Edits to a minibinder against a Haloarculaceae PUA domain-containing protein

The target was a PUA domain-containing protein from the Haloarculaceae, possibly one domain of a longer chain.

Target sequence: MTDRELRGLRRSADYQFGRGAGATLFTPADDLEVTHTSSGRPRQVHDGDGRVVTYGNDGRFRLGPAGGTRLADGFAAPRHRVVVGDESEPFVREGRNVFAKFVQRADPELRPGDEVLVMHAEGTLLAVGRAELPGDGMGDFETGMAVKVRQGIEG

Starting binder: MSEEEKRRRFIKKLIKYIIQLAKEIEETLEEAEKTNSGGKLSPEQAKKVEDLLEEIDYALMLIERNL

This is the structural model for those sequences.
Amino acid sequence: MTDRELRGLRRSADYQFGRGAGATLFTPADDLEVTHTSSGRPRQVHDGDGRVVTYGNDGRFRLGPAGGTRLADGFAAPRHRVVVGDESEPFVREGRNVFAKFVQRADPELRPGDEVLVMHAEGTLLAVGRAELPGDGMGDFETGMAVKVRQGIEG
Amino acid sequence: MSEEEKRRRFIKKLIKYIIQLAKEIEETLEEAEKTNSGGKLSPEQAKKVEDLLEEIDYALMLIERNL
Repeated sequence: MTDRELRGLRRSADYQFGRGAGATLFTPADDLEVTHTSSGRPRQVHDGDGRVVTYGNDGRFRLGPAGGTRLADGFAAPRHRVVVGDESEPFVREGRNVFAKFVQRADPELRPGDEVLVMHAEGTLLAVGRAELPGDGMGDFETGMAVKVRQGIEG
Repeated sequence: MSEEEKRRRFIKKLIKYIIQLAKEIEETLEEAEKTNSGGKLSPEQAKKVEDLLEEIDYALMLIERNL
């Protein structure tokens, strides 16, 4: 991976997730492996623990479990987070979706389509996925999918 | 409150939640009957029903865990 490519990935992450996300997701560079599309664009970034991100054609990252862990360590609550309780934890870890009924709180700045850290109320990362509802007022929905889980994280 | 009483209350809440979800499915089917040829679900309505069924399944799993 070139220095130019790394800077580009970091800038894109800062734009999507906020200042410091590029450093959070892509440091140290020596631990990272980048795969590319047939046209030579970055496709996925892995570290020793697994997939950090997938880079979409729309210029947006989708989080892998390793990326979710890094982001949870680098950004304080409530940023990027949807919080569930004990009743949900085992099922979310298995990859089940998060329904609004069981959301305790959420980052009010989340918009549908944003990448989400699904957290246990006590601070442990349970899954990564995509918001299906706005974070502001997410707990006001009686029914509906709040997060489409991409991957649960084993406990 | 005893652990048994807490489980019973939670199961009852989950049953009420399932009833609401089933009602939303019924409303979607009724809407399709009113607006679509032959009462066929649109792709969007079919996805909504599939998501509601998944939500019901999730609630059933929670009930089973608390029996």

The site combined helical target residues (E87, S88, P90, F91, K101, F102) with loop residues (R96, N97, F99, E142 to M145). The binder faced it with two helices and had only 67 residues, so every higher number below belongs to the target. All structures and binding effects here were computed, not measured. Each variant was made from, and compared with, the best design so far, called the parent sequence.

1. The edits were L21->K, E24->R and E55->S. All three original residues touched target T143, with E24 hydrogen-bonding to it; E55 also lay against F99 and hydrogen-bonded to the G144 backbone. The thing to know is that predicted binding weakened greatly. No reliable pose emerged, perhaps because the grip on this loop was disturbed at three points.

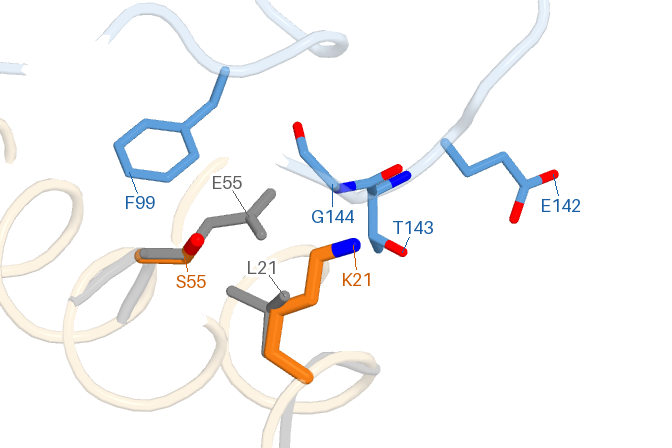
E55->S and L21->K, laid onto the parent's pose near target F99, T143 and G144, with old side chains gray, new ones orange and target residues blue. In every panel, a dashed line is a polar contact in that particular model; the text goes by what most predictions agree on, which may be fewer bonds.

2. This variant combined S37->E, E54->D and M61->L. Loop residue S37 had no lasting contact, E54 hydrogen-bonded to target N97 and touched F99, and M61 lay against F91 and R96. The modelled consequence was worse binding. D54 kept its predecessor's contacts and added a salt bridge to R96, L61 touched only F91, and E37 stayed clear. Binder Q20 gained a hydrogen bond to E142. These contacts did not readily explain the decline.

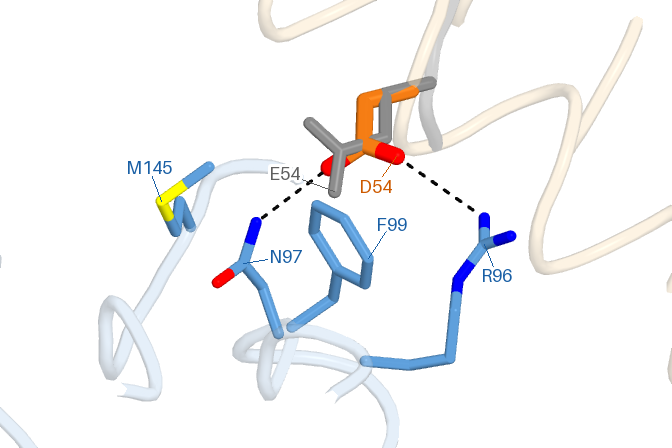
E54->D beside target R96, N97 and F99.

3. Y17->F, L21->E and E24->D altered helix 1, where Y17 rested on target K101 and F102 and the other two met T143. For this variant, we expected much weaker binding than the parent sequence's. Its placement was uncertain. A charge replacing leucine and a shorter acid at 24 may both have suited T143 poorly.

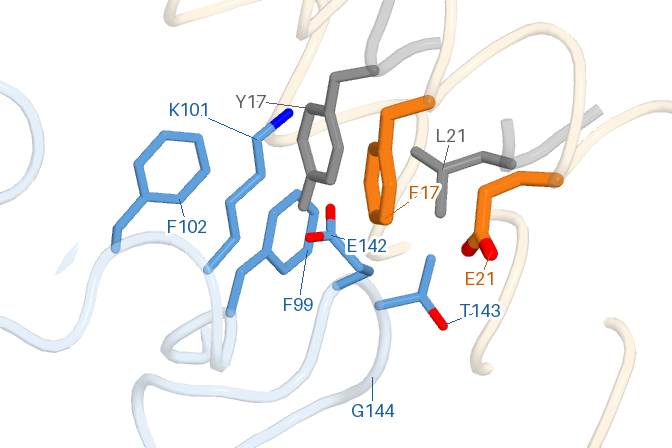
Y17->F and L21->E near target K101, F102 and T143.

4. E24->Y, E54->Y and M61->D replaced the hydrogen-bond partners of target T143 and N97 and the methionine against F91 and R96. The edits sharply weakened predicted binding. No dependable pose was found; the tyrosines may have been too bulky, and aspartate was a poor chemical match for the F91 ring.

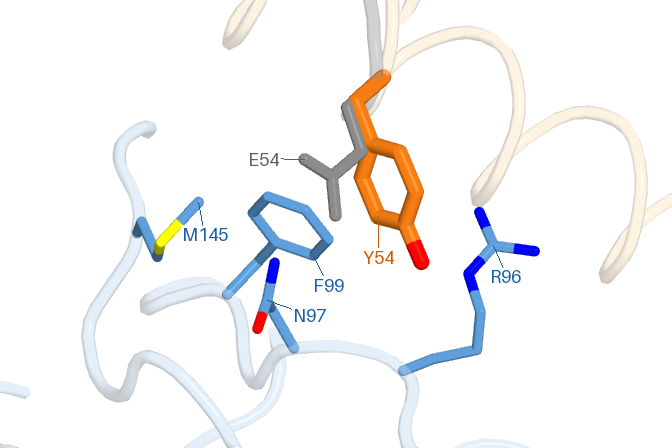
E54->Y, laid onto the parent's pose near target R96, N97 and F99.

5. Next came F10->R, E55->M and R65->L. F10 touched target E87, E55 bridged F99 and the T143–G144 segment, and R65 leaned on F91. On the matter of binding, the prediction suffered badly. The binder could not be placed with confidence. Methionine lacked the oxygens that accepted the G144 backbone hydrogen bond, one plausible cause.

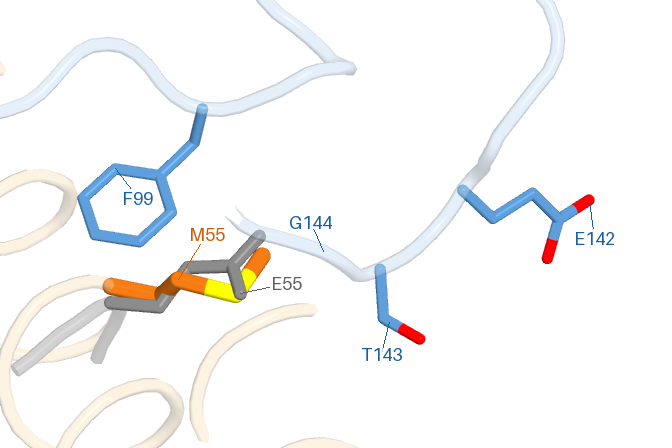
E55->M near target F99, T143 and G144.

6. F10->L, E24->Q and R65->Q changed residues touching target E87, T143 and F91, respectively. The main point is that predicted binding stayed about level, and the parent sequence was retained. L10 lost E87, but Q24 still hydrogen-bonded to T143, Q65 still touched F91, and Y17 gained contact with T143. Neither 24 nor 65 appeared to need its charge.

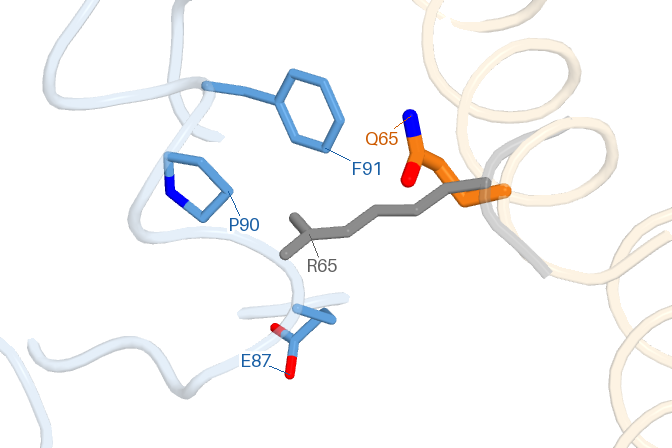
R65->Q beside target E87, P90 and F91.

7. The edits were Y17->F, D51->E and L62->V. Y17 touched target K101 and F102, D51 grazed F99 and M145, and L62 sat against F91 and F102. The computed result was far worse binding. F17 and V62 both lost F102, touching T143 and E87 instead, while E51 only brushed F99. E24 lost T143, E55 no longer rested on G144, and binder K13 approached the like-charged K101. Smaller side chains around F102 may have let the binder shift.

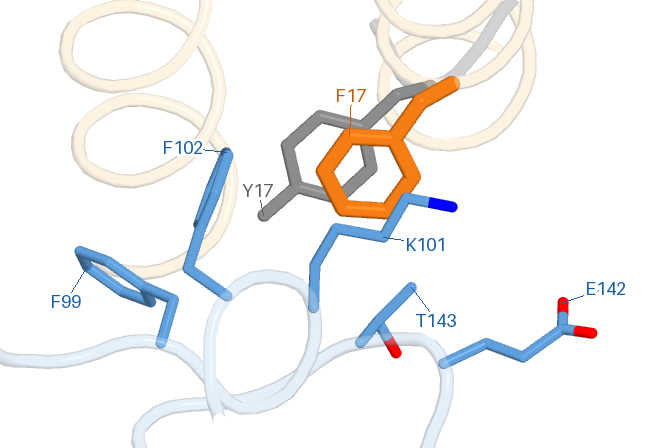
Y17->F near target K101, F102 and T143.

8. E55->S, Y58->V and L62->W reworked helix 2. Y58 hydrogen-bonded to target S88 amid F91, R96, F99 and F102, flanked by E55 at G144 and L62 on F91 and F102. We expected this variant to bind far more weakly than the parent sequence. It had no trustworthy pose. Valine probably underfilled the aromatic cluster, while tryptophan may have crowded it and serine fallen short of G144.

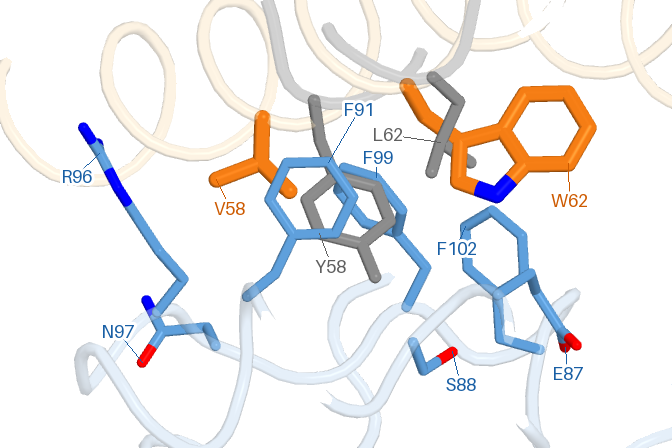
Y58->V and L62->W among target S88, F91, F99 and F102.

9. E54->D, Y58->F and M61->L changed the residue bonded to target N97, the ring bonded to S88, and the methionine on F91 and R96. Together they improved predicted binding, and this variant became the parent sequence. D54 added the R96 salt bridge and L61 kept F91. F58 gave up the hydrogen bond and R96 but nestled against S88, F91, F99 and F102. Elsewhere, Y17 gained T143, D51 settled on M145 and L62 reached E87. Variant 2 shared two of these edits, suggesting that phenylalanine suited this largely nonpolar pocket, though its S37->E clouded the comparison.

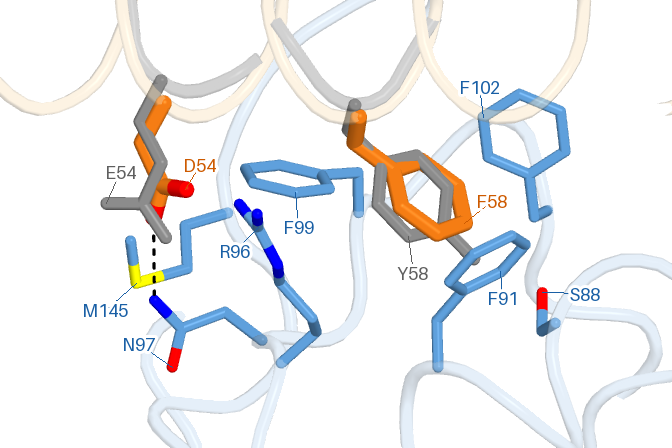
Y58->F and E54->D near target F91, R96, N97, F99 and F102.

10. R7->K, F10->R and L21->I lay in helix 1. Of the old residues, only L21 now had a lasting contact, with target T143. As for predicted binding, it was essentially unaffected, and the edits were not kept. K7 and R10 made no stable contacts, I21 only skimmed T143, L14 lost F102 and R65 lost P90. These peripheral contacts seemed to matter little.

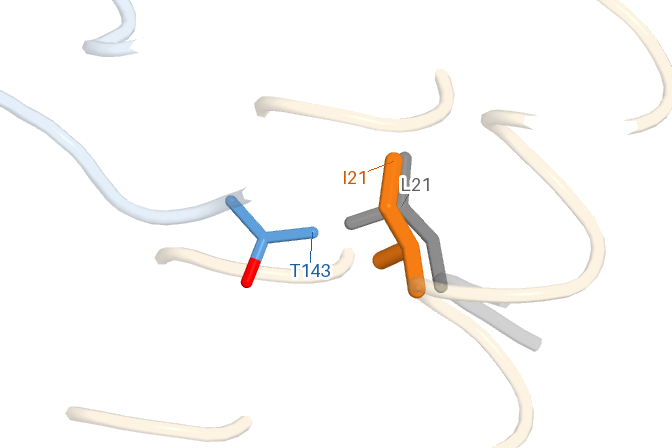
L21->I beside target T143.

11. This variant carried K13->E, Q20->T and A22->I. Q20 rested on target T143, while K13 and A22 had no persistent contacts. What mattered was that predicted binding strengthened, making this the new parent sequence. T20 merely grazed T143, and E13 and I22 made no lasting contact, so the contacts did not explain the gain. Reversing a charge that had approached K101 in variant 7 might have helped.

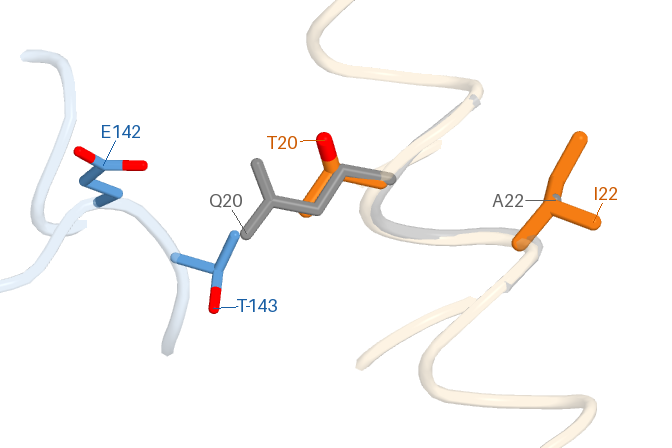
Q20->T and A22->I, with target E142 and T143.

12. R7->K, F10->R and loop edit K40->R replaced residues that did not consistently touch the target. In the model, binding held about steady, and the parent sequence stayed. R10 formed a salt bridge with target E87, while K7 and R40 remained uninvolved. L14 lost F102 and Y17 lost T143, possibly offsetting the new bridge.

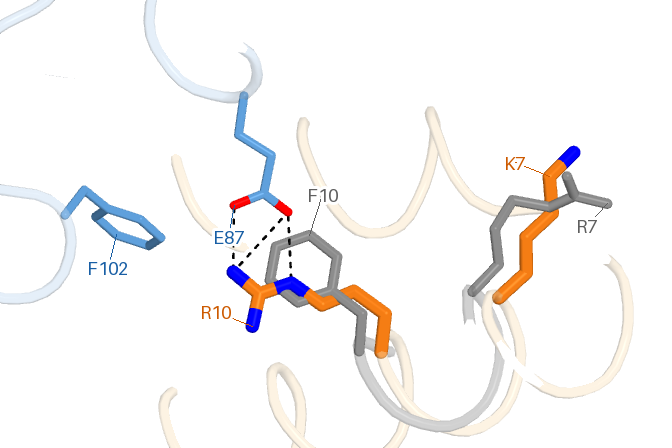
F10->R and R7->K, with target E87 and F102.

13. R9->E, F10->R and I19->R likewise changed positions without lasting target contacts. We expected binding on par with the parent sequence, which was retained. R10 again paired with target E87, the same L14 and Y17 contacts disappeared, and E9 and R19 did not engage. An ion pair at the rim, probably exposed to water, seemed to offer little.

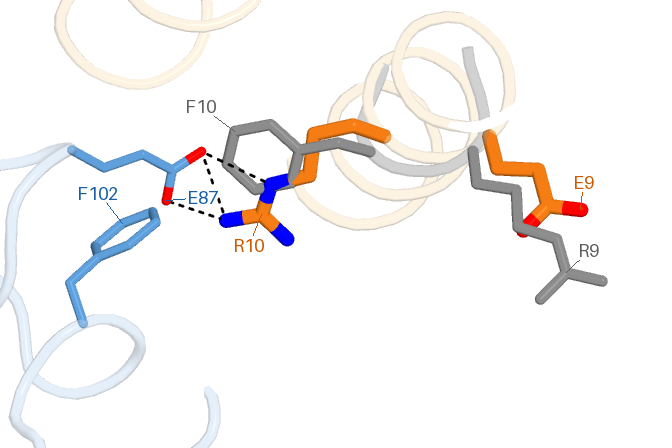
F10->R and R9->E, with target E87 and F102.

14. L21->I, E55->R and L62->Y altered the contact with target T143, the bond to G144, and the leucine against E87, F91 and F102. The combination greatly weakened predicted binding and left the pose unresolved. Since variant 10 had tolerated I21, the likelier causes were arginine's inability to accept the backbone hydrogen bond or tyrosine's bulk at 62.

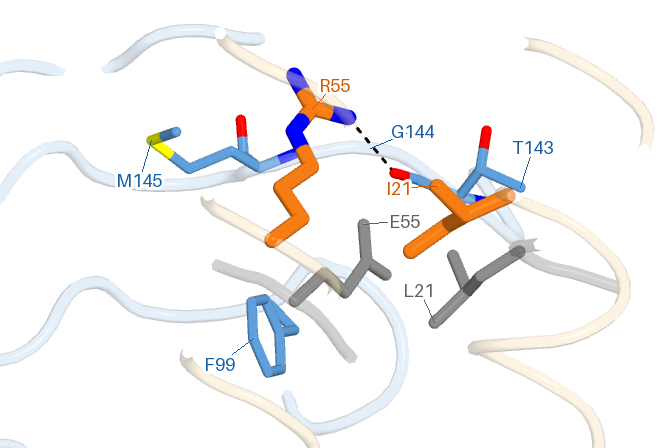
E55->R and L21->I near target F99, T143 and G144.

15. D54->S, E55->H and D57->K replaced three acids. D54 and D57 formed salt bridges with target R96, D54 also bonded to N97, and E55 bonded to G144. Here, predicted binding suffered severely. No convincing pose remained, plausibly because R96 had lost both partners and now faced a positive lysine.

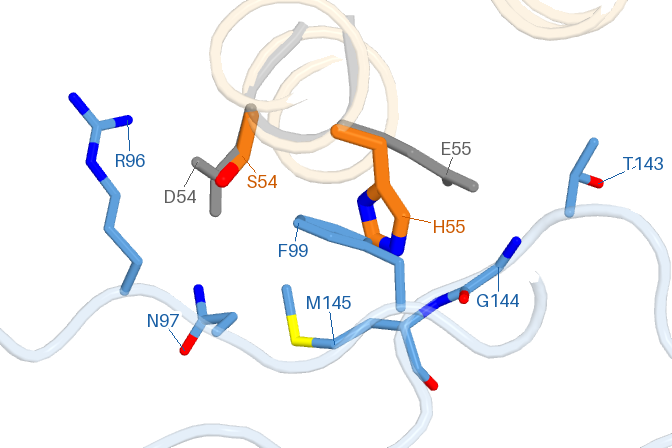
E55->H and D54->S, laid onto the parent's pose near target R96, N97 and G144.

16. The edits were D54->W, F58->L and L61->E. D54 engaged target R96, N97 and F99, F58 filled the aromatic cluster, and L61 covered F91. The key result was a steep fall in predicted binding. The pose was again undefined. Losing a salt bridge, removing the central ring and putting a charge against F91 could each have contributed.

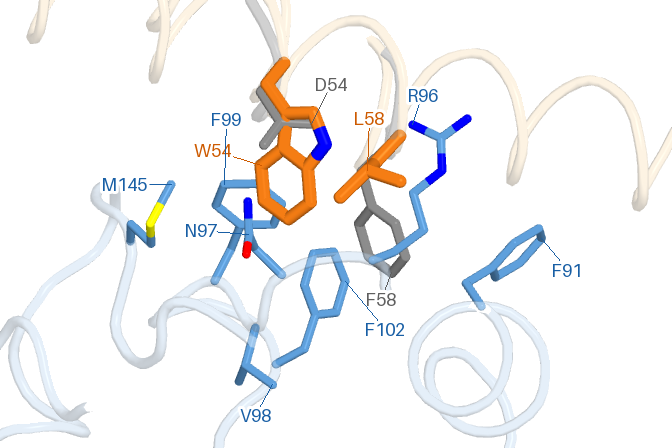
F58->L and D54->W, laid onto the parent's pose near target F91, R96, F99 and F102.

The best design was variant 11, carrying K13->E, Q20->T, A22->I, E54->D, Y58->F and M61->L. It was predicted to bind better than the start, with a confidently modelled interface.

Final binder: MSEEEKRRRFIKELIKYIITLIKEIEETLEEAEKTNSGGKLSPEQAKKVEDLLDEIDFALLLIERNL

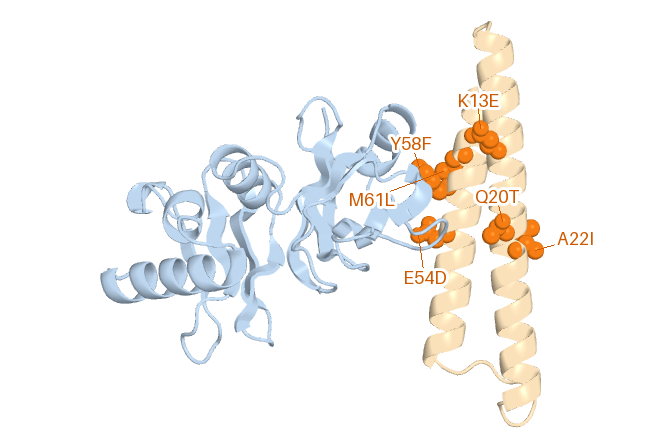
The final complex, with the target pale blue, the binder pale orange and side chains that differ from the start as orange spheres.

Because edits always came in groups, the preferences at single positions are inferences. The predictions favored an aromatic ring at binder position 58, phenylalanine in the best design, among target F91, F99 and F102, flanked by leucines at 61 and 62. They favored aspartates at 54 and 57 for target R96, with D54 also bonding to N97. Glutamate at 55 suited the G144 backbone, and every variant replacing it fared far worse. On helix 1, they favored Y17 against K101 and F102, a nonpolar side chain at 21, and glutamate or glutamine at 24 to hydrogen-bond with T143. Positions 10 and 65 were more forgiving, and a salt bridge to E87 brought no net gain. The predictions argued against removing the helix 2 acids, shrinking 58 to an aliphatic residue, resizing 62, placing charges at 21 or 61, and putting bulky rings at 24 or 54.